User: What surface does this nanobody cover on its target, a response regulator transcription factor from the Terrabacteria group?

Target sequence: MKLAAVVADLMMYSRIEAVASAAGAGLVRVDTPAELPPPGELDLVLIDWSARHPDWAKAIRGWLGSNTSARVIMFGQHTDLVAHREARAAGLGPMVARSKLISDLARLID

Starting nanobody: QVQLQESGGGLVQPGGSLRLSCAASGTIDEIFRMGWYRQAPGKERELVASITYSGLTNYAESVEGRFTISRDNVKNTLYLQMNSLKPEDTAMYYCRDMTWNSWGQGTQVTVSS

A model of the two together, with the target as the first chain:
Amino acid sequence: MKLAAVVADLMMYSRIEAVASAAGAGLVRVDTPAELPPPGELDLVLIDWSARHPDWAKAIRGWLGSNTSARVIMFGQHTDLVAHREARAAGLGPMVARSKLISDLARLID
Amino acid sequence: QVQLQESGGGLVQPGGSLRLSCAASGTIDEIFRMGWYRQAPGKERELVASITYSGLTNYAESVEGRFTISRDNVKNTLYLQMNSLKPEDTAMYYCRDMTWNSWGQGTQVTVSS
């Protein structure tokens, strides 16, 4: 299992890293989606959508443009209605709550 | 987490068509990406087609132009329309929730003269 986290918040990264390490999964951290390794090298990408820039949607769609099995999960604050709306409008689908991501992460890596 | 159940497989002659369905036990509106995979005997499971919440699709090169993936968020169902079937399309076909990693049990497609 090879993971990438697009996350700048060190506390959030630390929580992701702890779960990935316990599961024996490889993890790389990048600052932006443009820095992601090729889709064929990853199984799961976790994206902190709360840190988004205007060019992130295009970069994520471009990264998904291949026929890849890699999964993408975007997360943020569940009360951030603007973030939810922007993710859907960009064609990226729903954003999940940070607490839900963390509670489910071990199962998602499985 | 939704439960997934495939149907619509069967035996078909080369050049024939089948439509696979994948019924979900709950809403799929919150599932970013869904896909159809297939596994032939002695081979690894491969992604055949995927579709995002907004309807963006991707296909394996071997099926592009012949297969069409679609999703109906009202009926909570994923579909795979398979046209111009070839013997090499023979496999067990699986529906997957690519966000929460749920799999269906599979439906057999056999293309044989």

Expert: It covers the target's loops around Ser69 and Gly93, the strand between them and parts of nearby helices. Numbering is sequential along each chain, with no antibody scheme. All structures and binding outcomes here are computed by a model, not measured.

User: The starting design is our reference. If its CDR2 carried Tyr53 to Asn and Ser54 to Gly, would binding get stronger?

Expert: Yes, it is predicted to get much stronger, and this becomes the reference. Asn53 only grazes the target's Gly93 and Pro94, as tyrosine did, while Gly54 gives up serine's hydrogen bond to the target's Gly91 backbone. The binder's Arg33 gains contact with the target's Leu64. Smaller residues may let the loop settle better, but neither change is tested alone.

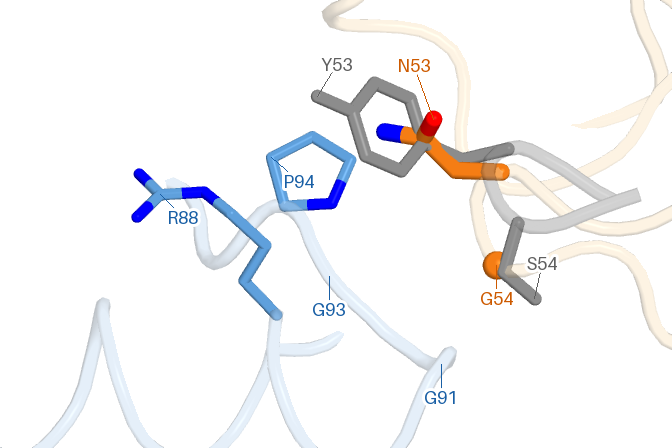
Tyr53 to Asn and Ser54 to Gly near Arg88, Gly91, Gly93 and Pro94, with old side chains gray, new ones orange and target residues blue. Only one of the repeated predictions is pictured each time, with dashes for its possible hydrogen bonds; the text follows the consensus of the predictions, so the two can differ.

User: Could Phe32 to Pro in CDR1, Leu56 to Phe in CDR2 and Asn101 to Met in CDR3 cost the binder some grip?

Expert: Yes, the predicted grip loosens sharply, leaving no reliable bound arrangement. In the reference, Phe32 nestles against the target's Leu64, Val72, Leu92 and Gly93, Leu56 meets its Arg61 and Leu64, and Asn101 meets its Arg71. Proline probably cannot fill the ring's hydrophobic site, though all three changes are suspects.

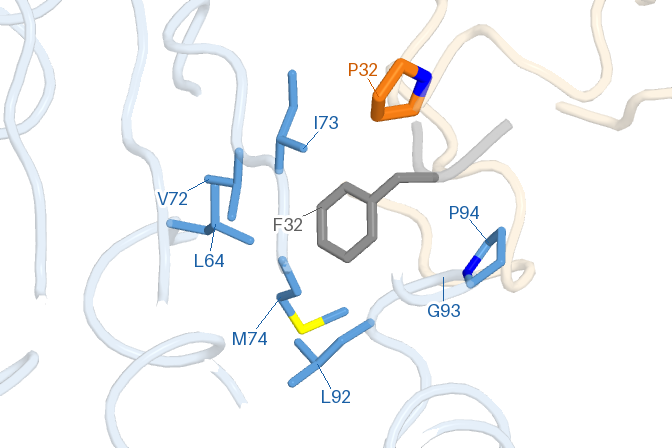
Phe32 to Pro beside the target's Leu64, Val72, Leu92 and Gly93.

User: Should I expect Gly54 to Ser with Asn101 to Gln to boost binding?

Expert: No, expect a steep decline, as the model cannot place the binder convincingly. Serine restores a side chain near the target's Gly91, and glutamine lengthens the one against its Arg71. Crowding is possible, but the starting design also has Ser54, and the contacts don't settle the cause.

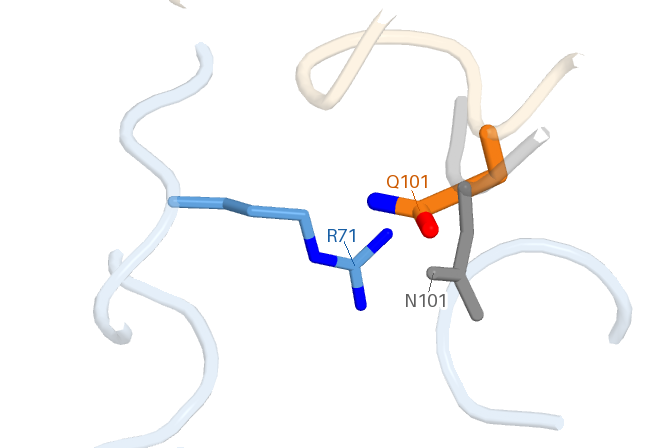
Asn101 to Gln beside the target's Arg71.

User: How would you characterise the impact of Ile31 to Thr and Phe32 to Trp, both in CDR1, on the bound state?

Expert: The modelled bound state is greatly destabilised. Thr31 loses isoleucine's faint touch on the target's Pro94. Trp32 keeps phenylalanine's partners, reaches Pro94 and hydrogen bonds to the target's Gly91 and Leu92 backbone. However, the binder's Arg33 and Asn58 lose contact with the target's Leu64 and Gly65, respectively. The larger ring may gain its contacts by displacing neighbours.

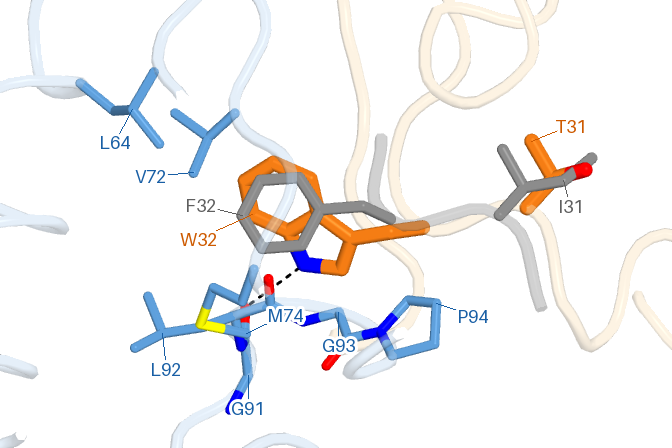
Phe32 to Trp and Ile31 to Thr near the target's Leu64, Val72, Gly91, Leu92 and Pro94.

User: Will Arg33 to Leu in CDR1 and Met98 to Tyr in CDR3 let the binder engage more strongly?

Expert: No, far less strongly by prediction, with no dependable docking. Arg33 hydrogen bonds to the backbone of the target's Thr68 and Ala70, which a leucine side chain cannot do. That is a plausible cause, although tyrosine may also fit poorly where Met98 rests against the target's Ser69.

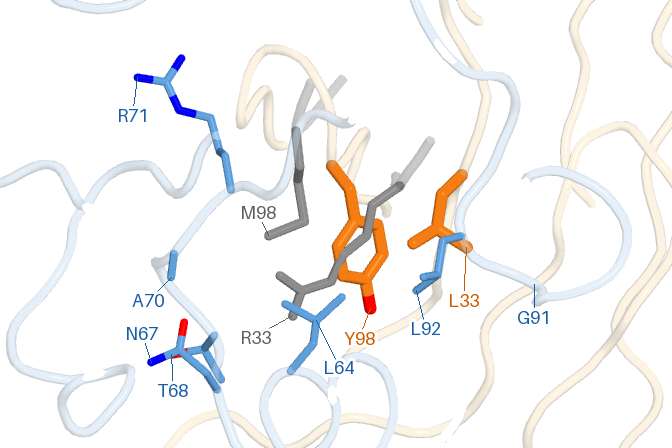
Arg33 to Leu and Met98 to Tyr near the target's Leu64, Thr68, Ala70 and Arg71.

User: If the binder carried Thr52 to Val and Asn53 to Ser in CDR2, plus Asn101 to Asp, would binding get stronger?

Expert: Yes, the prediction is stronger binding, and all three enter the reference. Val52 trades a hydrogen bond to the target's Gly91 backbone for contact with its Leu92. Ser53 hydrogen bonds to the target's Arg88, and Asp101 adds a salt bridge to the existing contact with its Arg71. The binder's Phe32 also reaches the target's Pro94. Pairing opposite charges makes chemical sense, but the credit cannot be divided.

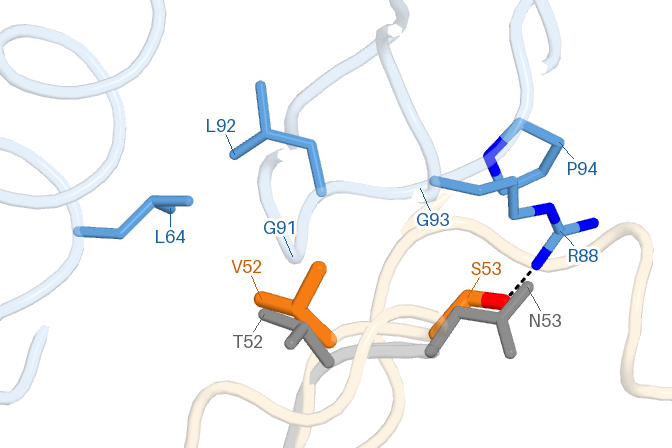
Thr52 to Val and Asn53 to Ser near the target's Arg88, Gly91 and Leu92.

User: Could Asn58 to His and Tyr59 to Asn in CDR2, with Trp100 to Met in CDR3, cost some grip?

Expert: Yes, the computed grip loosens greatly. His58 touches the target's Ser66 and Asn67 but lacks asparagine's hydrogen bonds to the Gly65 and Asn67 backbone. Asn59 loses a marginal contact with that Asn67, and the binder's framework Leu47 no longer rests against the same loop. Met100 gives up the target's Val96 and Leu108, gaining contact with its Asp104 and a backbone hydrogen bond with its Arg107. These seem poor substitutes for tryptophan's broad hydrophobic cover.

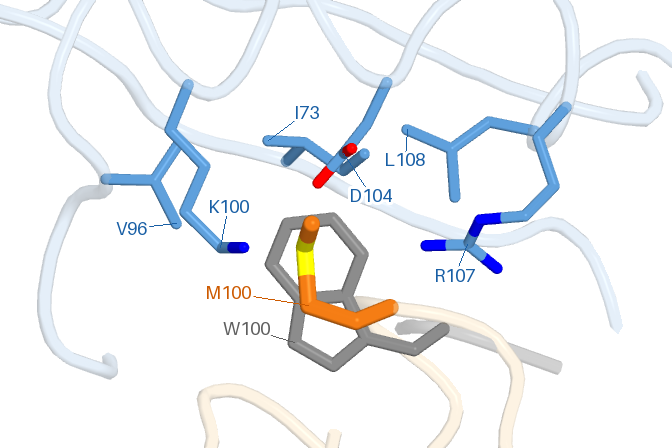
Trp100 to Met among the target's Val96, Lys100, Asp104, Arg107 and Leu108.

User: Should I expect Gly54 to Ser with Trp100 to Glu to boost binding?

Expert: No, expect a large decline, with no credible complex predicted. Gly54 now makes a backbone hydrogen bond with the target's Leu92, which serine might disturb. Glutamate could in principle pair with the target's Lys100, but it would also put charge against the hydrophobic Val96 and Leu108 there.

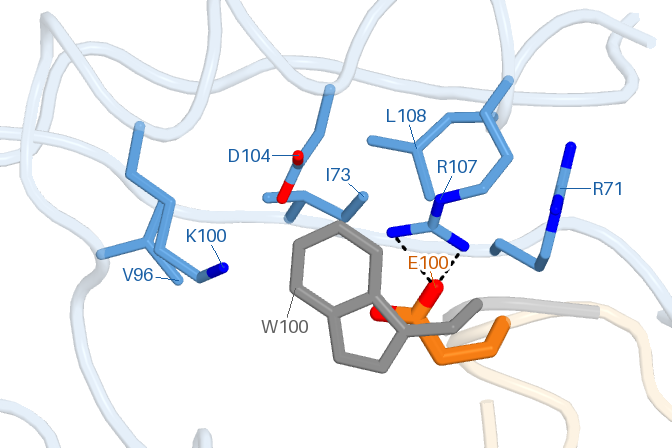
Trp100 to Glu near the target's Val96, Lys100 and Leu108.

User: How would you characterise the impact of Ile31 to Val with Arg96 to Phe in CDR3?

Expert: The predicted bound state is severely destabilised, and its geometry becomes uncertain. Ile31 only skims the target's Pro94, and the binder's Arg96 sits near the target's like-charged Arg71, so replacing it might look helpful. The contacts don't explain this result.

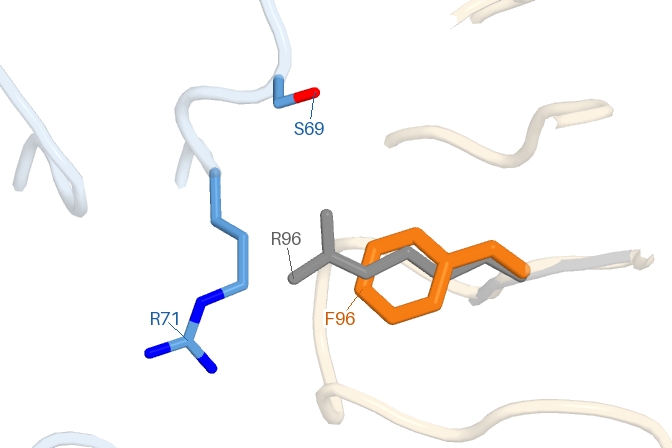
Arg96 to Phe, overlaid on the earlier design's pose, near the target's Ser69 and Arg71.

User: Will Arg33 to Val, Leu56 to Trp and, in CDR3, Thr99 to Leu let the binder engage more strongly?

Expert: No, much less strongly in the model, which finds no trustworthy placement. Valine cannot make arginine's hydrogen bonds to the target's Thr68 and Ala70. Tryptophan may crowd the target's Arg61 and Leu64, and leucine enlarges a residue that only brushes the strand around its Ile73. Any of these could contribute.

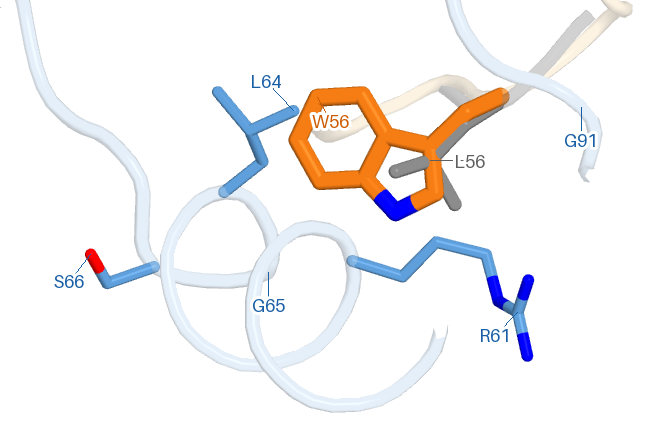
Leu56 to Trp, overlaid on the earlier design's pose, near the target's Arg61, Leu64 and Gly65.

User: If the binder carried Val52 to Ala and Met98 to Gln, would binding get stronger?

Expert: No, it is predicted to weaken instead. Ala52 hardly reaches the target's Leu92, and Gln98 swaps methionine's firm contact with the target's Ser69 for glancing ones along that stretch. The binder's Glu30 gains a salt bridge with the target's Lys100, and Thr99 meets its Ile73, but these apparently fail to offset the looser packing.

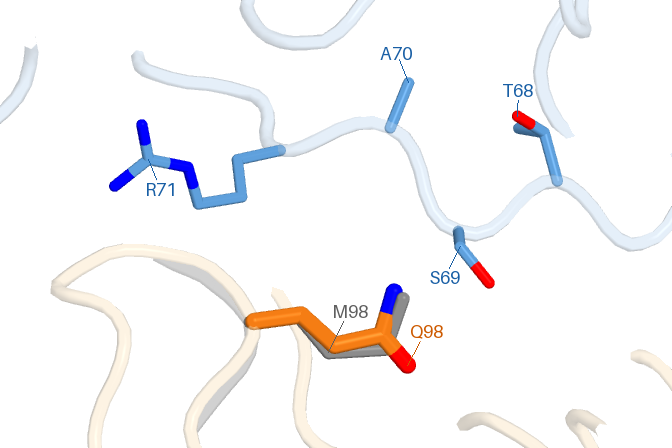
Met98 to Gln beside the target's Thr68, Ser69, Ala70 and Arg71.

User: Could Glu30 to Asp in CDR1 with Val52 to Thr cost some grip?

Expert: No, the predicted grip tightens, making this the reference. The restored Thr52 keeps valine's contact with the target's Leu92 and regains the hydrogen bond to its Gly91 backbone. Asp30 remains peripheral, just brushing the target's Pro94 and Lys100. Threonine, shaped like valine but bearing a hydroxyl, offers the clearer explanation, though it is not isolated.

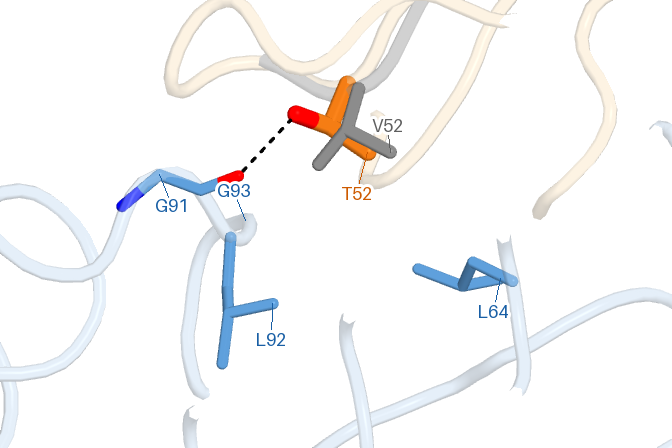
Val52 to Thr near the target's Leu64, Gly91, Leu92 and Gly93.

User: Should I expect Gly54 to Leu with Asn58 to Ser to boost binding?

Expert: No, the model points to a large decline. Leu54 contacts the target's Ala90 and Gly91 in place of glycine's backbone bond to its Leu92. Ser58 hydrogen bonds to the target's Asn67 but loses its Gly65. The binder's framework Tyr37 gains packing against the target's Ser69, while Phe32 and Thr52 lose the target's Met74 and Leu92, respectively. Leucine may be prying CDR2 away.

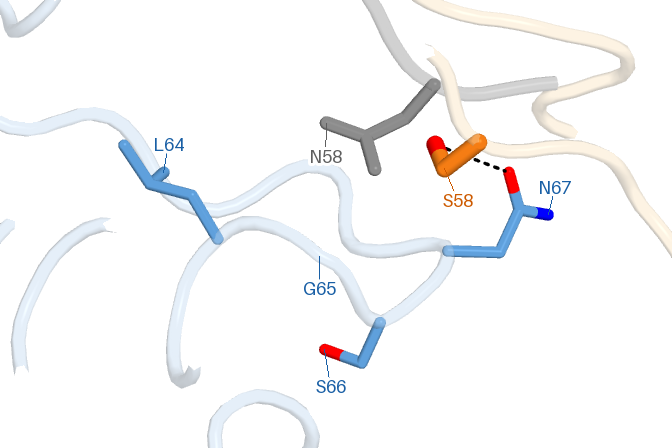
Asn58 to Ser beside the target's Gly65, Ser66 and Asn67.

User: How would you characterise the impact of Asp30 to Pro with Phe32 to Arg?

Expert: The computed bound state is heavily destabilised, with no clear binding mode. Arginine would put charge into the target's hydrophobic site around Val72, Met74 and Leu92. Asp30 contributes little contact, but proline could distort CDR1.

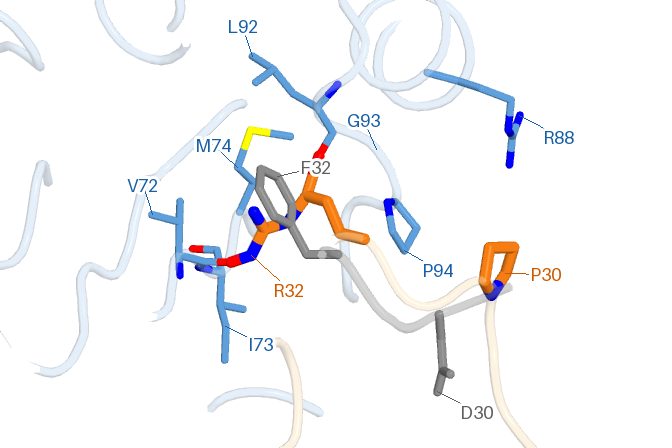
Phe32 to Arg and Asp30 to Pro near the target's Val72, Met74, Leu92 and Pro94.

User: Will Asp30 to Ser, Ser53 to Trp and Met98 to Arg let the binder engage more strongly?

Expert: No, far less strongly, according to a prediction that cannot seat the binder reliably. Ser30 removes a negative charge near the target's Lys100. Trp53 adds bulk where serine now only skims the target's Arg88 and the loop after it. Arg98 replaces the contact residue for the target's Ser69 with a positive charge, close to its Arg71. Crowding and repulsion are both plausible.

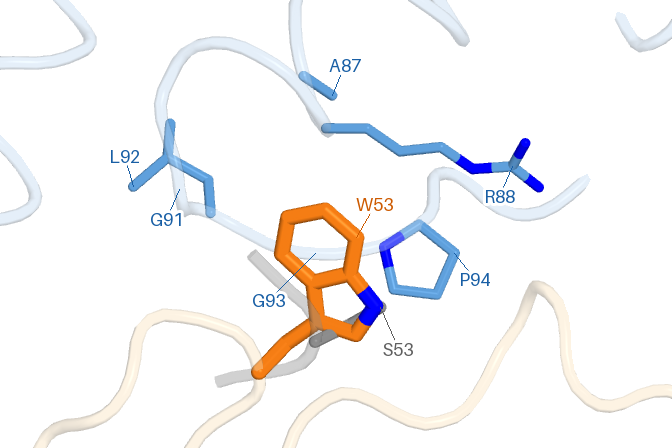
Ser53 to Trp near the target's Arg88, Leu92, Gly93 and Pro94.

User: If the binder carried Phe32 to Leu and Trp100 to Phe, would binding get stronger?

Expert: No, it is predicted to weaken greatly. On the target, Leu32 retains only Met74 and Leu92, while Phe100 keeps Val96 but loses Ile73, Lys100 and Leu108. The binder's Thr52 and Gly54 also lose their hold on the target's Leu92. Both replacements are hydrophobic, but they appear too small for their sites.

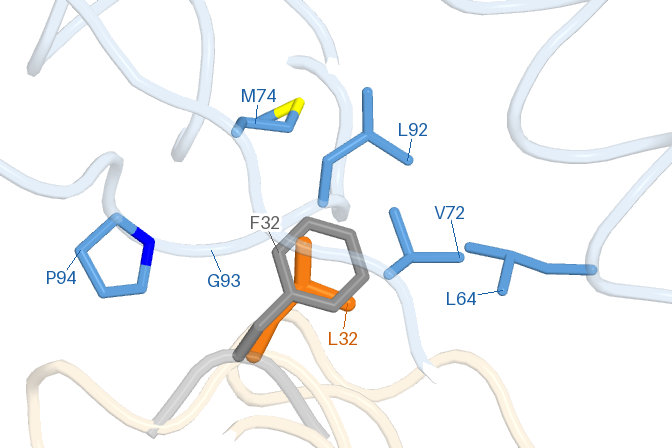
Phe32 to Leu among the target's Leu64, Val72, Met74, Leu92, Gly93 and Pro94.

User: Which design comes out best?

Expert: The reference from the trial of Asp30 with Thr52. Relative to the start, it carries Glu30 to Asp, Tyr53 to Ser, Ser54 to Gly and Asn101 to Asp. It is predicted to bind far better, with a confidently modelled interface.

Final sequence: QVQLQESGGGLVQPGGSLRLSCAASGTIDDIFRMGWYRQAPGKERELVASITSGGLTNYAESVEGRFTISRDNVKNTLYLQMNSLKPEDTAMYYCRDMTWDSWGQGTQVTVSS

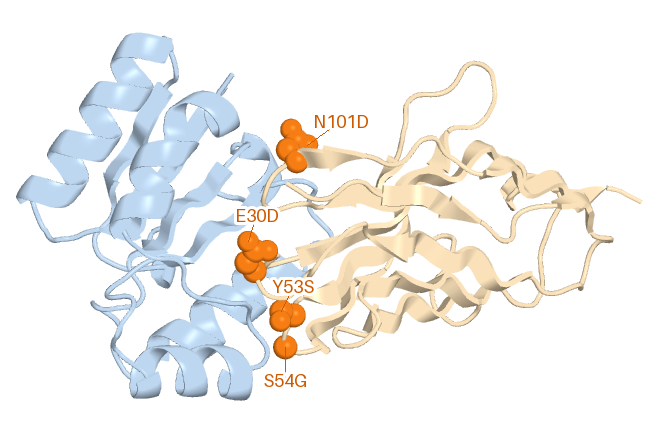
The final complex, with the target pale blue, the binder pale orange and side chains that differ from the start as orange spheres.

User: What does this target want from a binder?

Expert: The predictions favor two well-fitted aromatics: the binder's Phe32 in the site lined by the target's Leu64, Val72, Met74 and Leu92, and Trp100 across the target's Ile73, Val96, Lys100 and Leu108.

Around these, they favor hydrogen bonds to the target's loop backbone, from Arg33 to Thr68 and Ala70, Thr52 to Gly91, Gly54 to Leu92, and Asn58 to Gly65. They also favor a small residue at binder position 53, flexible hydrophobic side chains at 56 and 98, and Asp101 opposite the target's Arg71. The framework's Tyr37 and Leu47 complete the hold on the target's Asn67 to Ser69 loop.

Variants fare poorly when they resize or charge the aromatics, replace Arg33 with a hydrophobic residue, or add bulk at binder positions 53, 54 or 56. Because every trial combines changes, these preferences are inferred from patterns rather than established residue by residue.